Q: What is the target, and where does the binder sit?

A: It is dihydrofolate reductase from Pseudomonadota, an enzyme that makes tetrahydrofolate. The site spans two helices and neighbouring loops. All structures and binding effects here are computed, not measured, and may be mistaken.

Q: The target sequence is: MPIVSLIVARARNGVIGRDNQMPWHLPEDLRYFKRVTMGKPVIMGRNTWESLGKPLPGRDNIVVTRNANYHAAGALVVDSVETAIQRAKQLATEKNCEEIMIIGGAQIYREALPLVQRAYITEIDADIDGDAFFPTLEGNWQETARESHAPCEKNPYAYSFAVLERASA

The starting minibinder, 86 residues long, is: VTEEEFFAAVEELSDDDLIEVVREIAEEMEITAKERKEELIAQLEEAKENGDEEEAIKLFKNFYRRHQMIFYEALDEFYPIIKKFQ

The two are predicted to dock like this:
Amino acid sequence: MPIVSLIVARARNGVIGRDNQMPWHLPEDLRYFKRVTMGKPVIMGRNTWESLGKPLPGRDNIVVTRNANYHAAGALVVDSVETAIQRAKQLATEKNCEEIMIIGGAQIYREALPLVQRAYITEIDADIDGDAFFPTLEGNWQETARESHAPCEKNPYAYSFAVLERASA
Amino acid sequence: VTEEEFFAAVEELSDDDLIEVVREIAEEMEITAKERKEELIAQLEEAKENGDEEEAIKLFKNFYRRHQMIFYEALDEFYPIIKKFQ
Repeated sequence: MPIVSLIVARARNGVIGRDNQMPWHLPEDLRYFKRVTMGKPVIMGRNTWESLGKPLPGRDNIVVTRNANYHAAGALVVDSVETAIQRAKQLATEKNCEEIMIIGGAQIYREALPLVQRAYITEIDADIDGDAFFPTLEGNWQETARESHAPCEKNPYAYSFAVLERASA
Repeated sequence: VTEEEFFAAVEELSDDDLIEVVREIAEEMEITAKERKEELIAQLEEAKENGDEEEAIKLFKNFYRRHQMIFYEALDEFYPIIKKFQ
């Protein structure tokens, strides 16, 4: 059965967005996002879909919205996170893919979090102004991997790629 | 193609060509409702009218940043659009 995962980049103060976009430009995180999600179904809310402007290539795109008349060319539109997860698992199973990816935004993370088993979190070591926040990870989570990076000429921020997994009860 | 090569090519475009590049990229991206596409085109037309090439490039960079996830994912799809005008 496919693992339900999320992937997010967040500032030290919890910010994940401002005005429906990422308030930073960190190419190594964009490369990491692509590497982690490629070939896997991705689940997002309407605002995240609209900020993309087209389907993420090589991945089944699923958009969650209550708007029954919403049209998203190249994506599957569903009306709940639960339905999105069920459809993503079906697609993943058909492709022998063991993981599905929730990619945001803040409302979708909040709704999906009780069902999420693994979190890929890019921690940006800066406080950044924003209006969207990553929810508190409640329950038992264990950090299973961390890869830390110093600032460099191309990236003004220190950042880490952390993987957290929900501990079995 | 790298982001550096992509922007180097963008910076060589005239304001006229940059407007056409934005039209083509926005068409590919099904940029949704609201006035965002048409507002960007209007701002580019104004920069062109004023002969302000720096403002036109800045407007394009803001456009890129607002959609940075998909731009990064599809650089190889968008780069040929830019190269048509060189």

How do they meet?

A: Mainly through the binder's fifth helix. Its Gln68 hydrogen-bonds to target His25 and the Trp24 backbone, while its Met69, Ile70 and Tyr72 cover a patch including target Leu30, Phe33, Leu52 and Leu56. Binder Glu73 and Glu77 form salt bridges with target Arg59 and Lys54, respectively.

Q: What does T32K+Q68M do, in a binder loop and the fifth helix?

A: It is predicted to weaken binding. Met68 lies against target His25, Pro27 and Leu30 but lacks glutamine's hydrogen bonds, and Lys32 only grazes target Glu50, where threonine rested. Binder Glu3 and His67 also lose hydrogen bonds. The polar losses may explain it, though neither substitution is isolated.

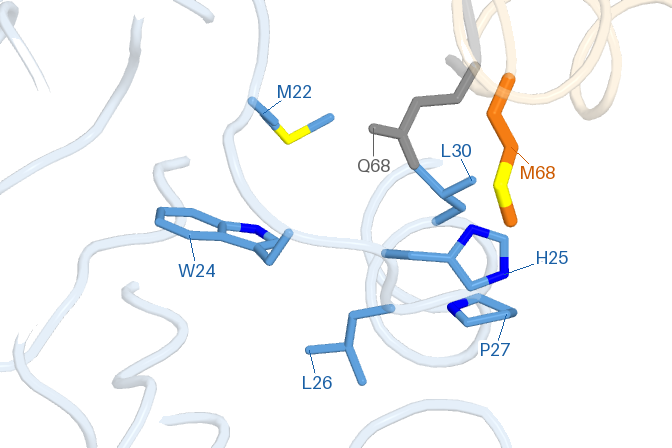
Q68M, old side chain gray and new orange, with target residues including Trp24, His25 and Leu30 in blue. These views use one predicted model apiece and draw its polar contacts as dashes; the description keeps to bonds found in a majority of the models.

Q: And E12K+E35K, in the first and third helices?

A: The modelled interface is essentially unchanged. Neither position holds a steady target contact with either charge, so the starting design remains the current lead.

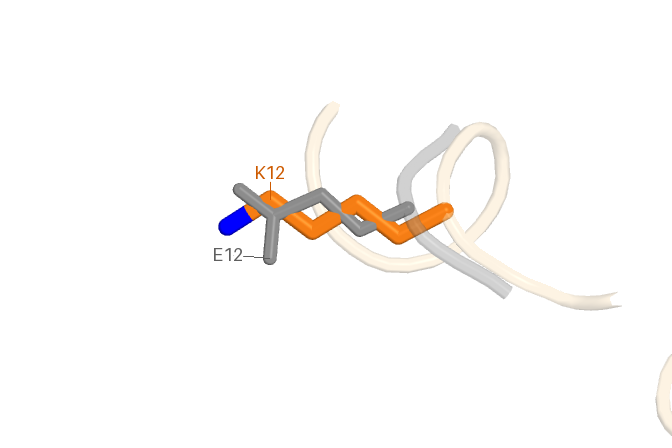
E12K, with no target residue near enough to draw.

Q: What about M29A+E77V?

A: This mutant is a far poorer predicted binder, with no reliable placement on the target. Loop residue Met29 had rested on target Gly53, and Glu77 had paired with target Lys54. Alanine lacks the reach and valine the charge; either could matter.

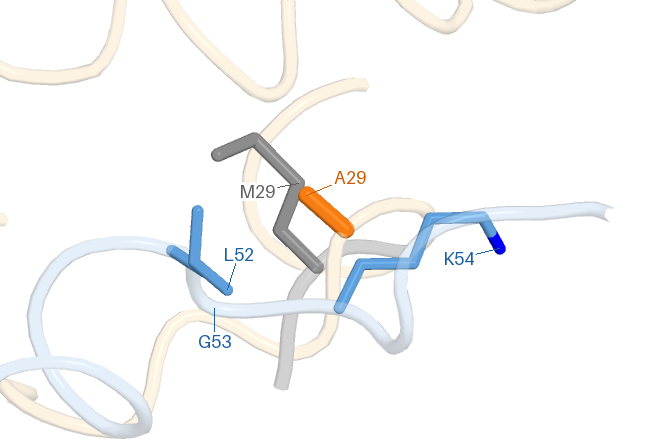
M29A beside target Leu52, Gly53 and Lys54.

Q: How does M69E+E73K fare in the fifth helix?

A: The modelled interface deteriorates sharply, and no dependable arrangement emerges. Glutamate would put a charge where Met69 met target Phe33 and Leu52, while lysine would face target Arg59 with a like charge. Both are plausible causes.

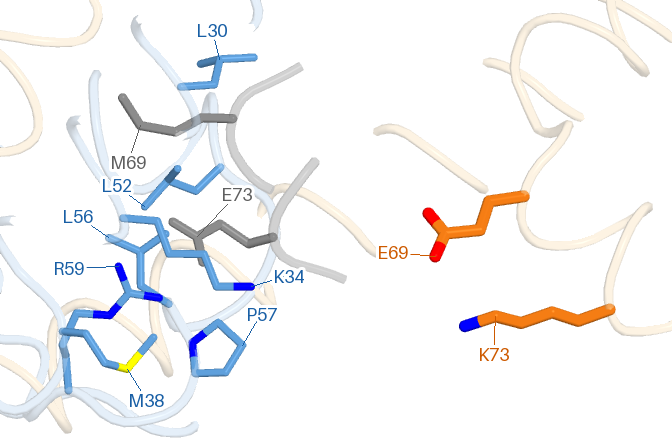
M69E+E73K overlaid on the earlier pose, near target Leu52, Leu56 and Arg59.

Q: And E73M+F78H, in the same helix?

A: It is predicted to bind much more weakly, and its position becomes uncertain. Methionine cannot keep Glu73's salt bridge to target Arg59. Binder Phe78 only brushed target Lys54, so position 73 is the likelier cause.

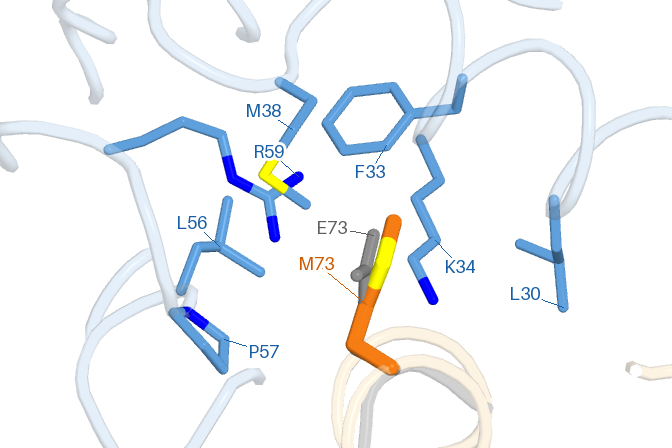
E73M near target Lys34, Leu56 and Arg59.

Q: What does A74L do, also in that helix?

A: It is predicted to strengthen binding, and becomes the current lead. Alanine made no steady contact, whereas leucine reaches target Lys54, probably suiting its long hydrocarbon stem. Binder Glu28 gains a backbone hydrogen bond to that lysine, though Glu77's salt bridge and binder Glu30's backbone bond to target Gly53 disappear.

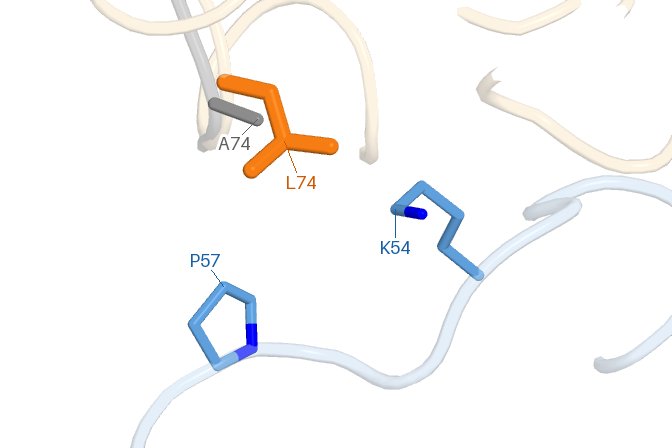
A74L with target Lys54 and Pro57.

Q: What happens with Q68D?

A: The mutant is a poorer predicted binder than the current lead. Aspartate touches target Leu30 but gives up the contacts with Met22, Trp24 and His25. It is shorter and has no side-chain hydrogen to donate, which may explain the lost bonds.

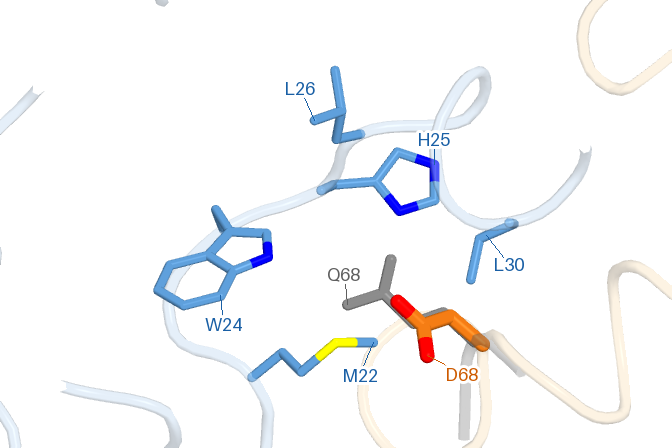
Q68D near target Met22, Trp24, His25 and Leu30.

Q: And E73L?

A: Predicted binding weakens greatly, leaving no trustworthy pose. Glutamate had leaned on target Lys34 and paired with Arg59. This substitution stands alone and echoes the lysine and methionine mutants, suggesting that the negative charge is needed.

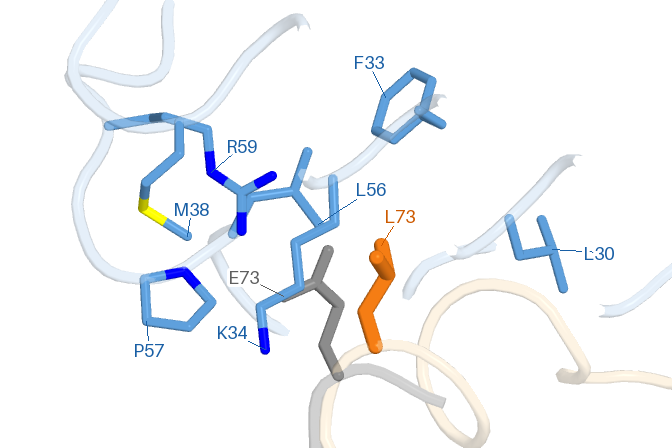
E73L facing target Lys34 and Arg59.

Q: What about E28A, in the second helix?

A: The modelled interface holds about level. The hydrogen bond to target Lys54 comes from the binder's backbone, so alanine keeps it. The current lead stays.

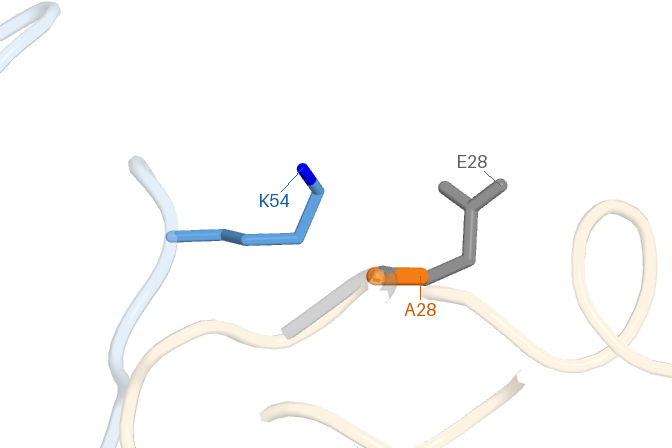
E28A beside target Lys54.

Q: How does I70F fare in the fifth helix?

A: The modelled interface deteriorates markedly. Isoleucine fitted against target Leu52, Lys54 and Leu56; phenylalanine trades Leu56 for Gly53, and binder Glu28 loses its bond to Lys54. The rigid ring seems to fit this spot badly despite being hydrophobic.

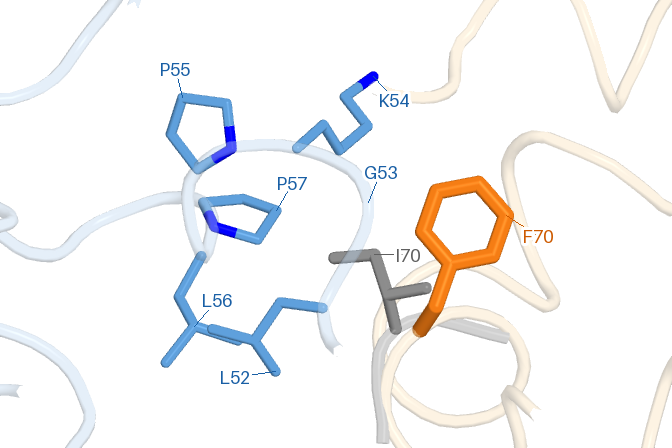
I70F among target Leu52, Gly53, Lys54 and Leu56.

Q: And E28R?

A: Predicted binding stays much the same, so it is not kept. The backbone bond to target Lys54 survives even a charge reversal, suggesting that this side chain matters little.

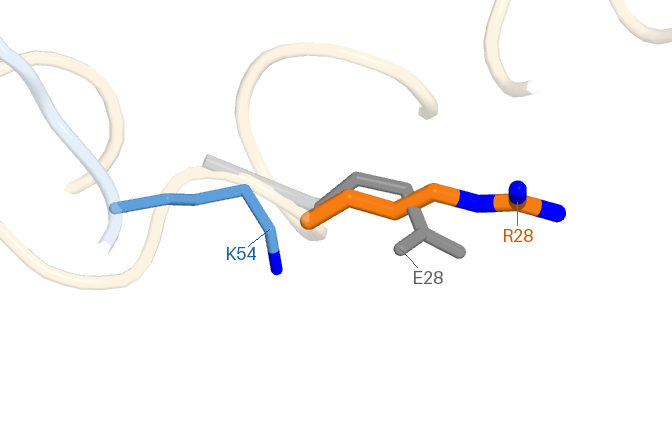
E28R next to target Lys54.

Q: What does Y64R do in the fourth helix?

A: It is predicted to weaken binding substantially. Tyrosine only skimmed target His25, while arginine lies against it and adds a hydrogen bond. Binder His67 loses its bond to the target Ser51 backbone, but the contacts do not explain so large a drop.

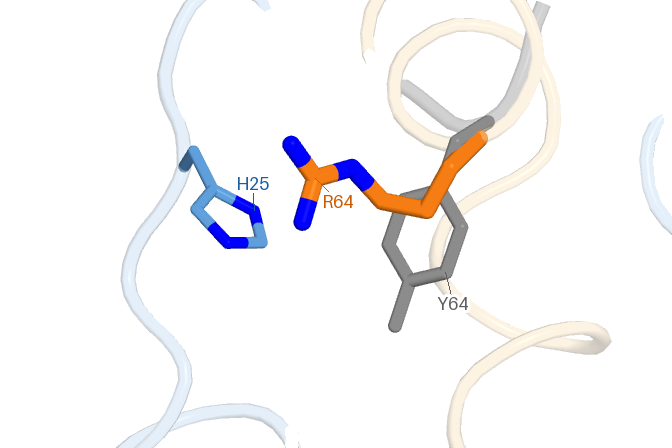
Y64R with target His25.

Q: What about Q68W?

A: This mutant is predicted to bind more weakly. Tryptophan spreads across target Met22 and the stretch from Trp24 to Pro27, reaching Leu30, yet loses the hydrogen bonds, as methionine and aspartate did. Broader coverage apparently cannot replace them.

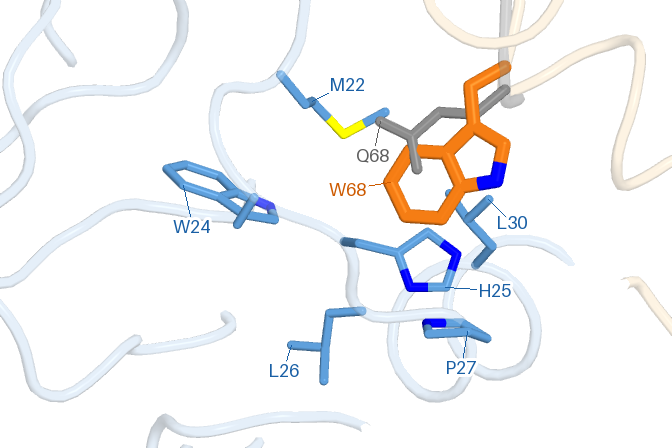
Q68W against target Met22, Trp24, His25, Pro27 and Leu30.

Q: And E3D+R65N, in the first and fourth helices?

A: The result is a much poorer predicted binder. Asp3 keeps the hydrogen bond to target His25. Asn65 merely grazes target Gln21, abandoning arginine's contact with His25 and its bond to the Pro23 backbone. Binder Arg66 also leaves Gln21, while other contacts form. Neither substitution can be singled out.

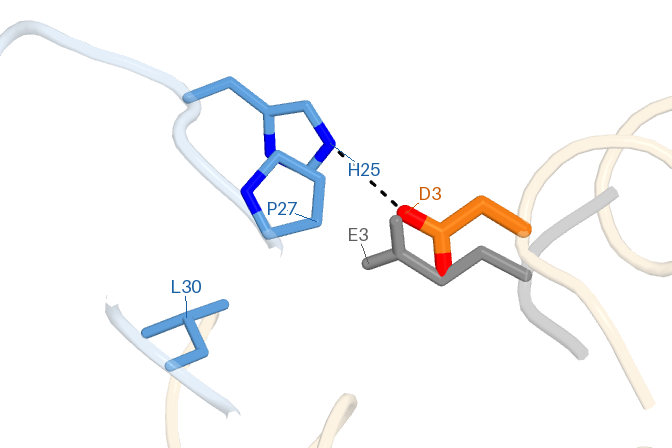
E3D near target His25, Pro27 and Leu30.

Q: How does H67F fare, in the loop before the fifth helix?

A: Predicted binding hardly shifts, and the current lead stands. Histidine's hydrogen bond to the target Ser51 backbone gives way to ring contacts with Ser51, Leu52 and Gly53, apparently an even trade.

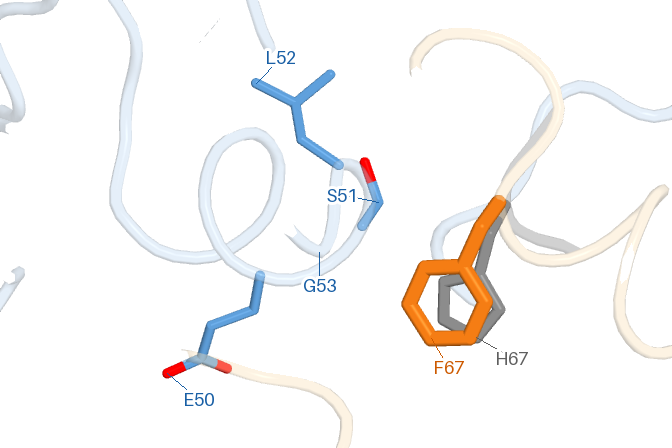
H67F alongside target Ser51, Leu52 and Gly53.

Q: What does R65D+M69I do?

A: The modelled interface improves, making this the current lead, with A74L retained. Ile69 touches target Met22, Phe33 and Leu52, as methionine did, while Asp65 gives up arginine's contacts and just brushes target Gln21. Binder Glu30 gains bonds to target Gly53 and Lys54, and binder Ile31 meets target Glu50.

Branched isoleucine may fit more snugly, but the credit cannot be divided. Losing arginine's contacts evidently need not be costly, so that alone is unlikely to explain the R65N mutant.

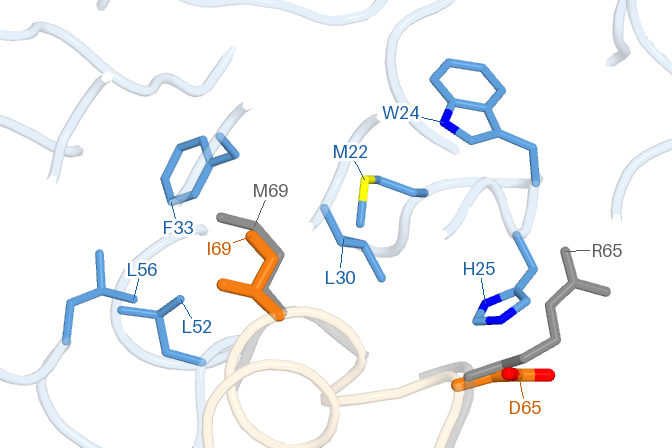
R65D+M69I with target residues including Met22, His25, Phe33 and Leu52.

Q: And F7L+T32E, in the first helix and a loop?

A: It is predicted to bind more weakly than the current lead. Position 7 has no steady target contact either way, and Glu32 loses threonine's faint touch on target Gly53. The contacts just gained by binder Glu30 and Ile31 vanish, suggesting a disturbed loop, though either substitution could be responsible.

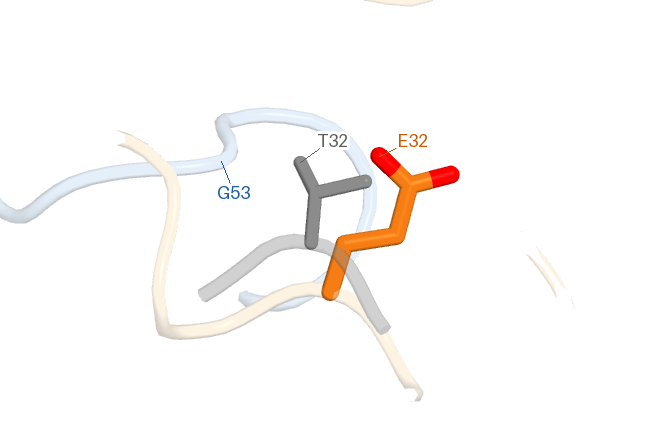
T32E near target Gly53.

Q: What about E30I+T32E, both in that loop?

A: The modelled interface deteriorates. Ile30 keeps the backbone bond to target Gly53 and touches target Ala73, but loses the Lys54 salt bridge and Pro55 contact. Glu32 now meets target Glu50, a like charge, and binder Ile31 loses its hold on target Gly53, Lys54 and Pro55. Both T32E mutants unsettle this loop, but neither isolates that substitution.

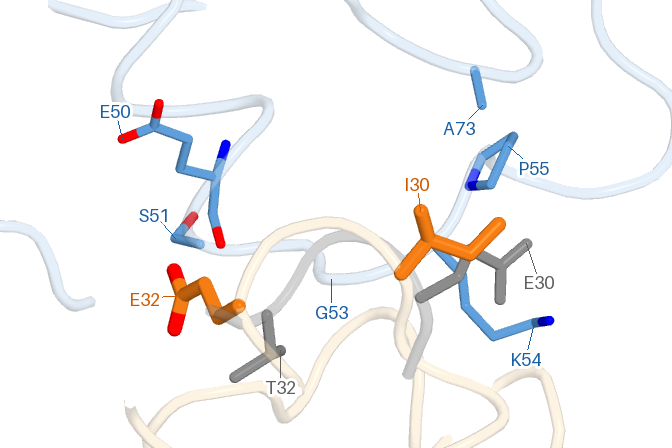
E30I+T32E with target Glu50, Gly53, Lys54, Pro55 and Ala73.

Q: Which design is best overall?

A: The one carrying R65D+M69I+A74L, a far better predicted binder than the start, with a confidently modelled interface. Its sequence is: VTEEEFFAAVEELSDDDLIEVVREIAEEMEITAKERKEELIAQLEEAKENGDEEEAIKLFKNFYDRHQIIFYELLDEFYPIIKKFQ

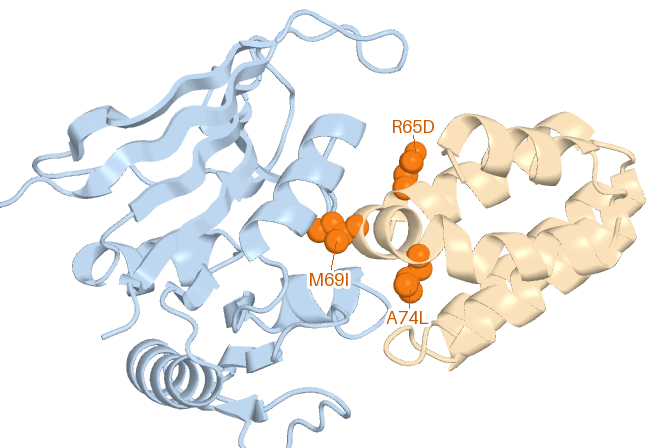
The final complex, target pale blue and binder pale orange, with side chains that differ from the start as orange spheres.

Q: What does this target want from a binder?

A: The predictions favor a hydrophobic helix face with polar anchors. On the binder, that means glutamine at 68 for target Trp24 and His25, and glutamate at 73 for target Arg59. Aliphatic side chains suit 69 and 70, against target Phe33, Leu52 and Leu56, with Tyr72 over target Leu30 and Arg31, and leucine at 74 along target Lys54. Binder residues 28 to 31 add backbone bonds and close contact around target Gly53 and Lys54.

Binder position 28 tolerates varied side chains, 67 accepts phenylalanine, and 12 and 35 accept lysine. The predictions argue against removing the charge at 73, giving up the hydrogen bonds at 68, and placing phenylalanine at 70 or arginine at 64. Less certainly, they disfavor a charge at 69 or in place of Thr32.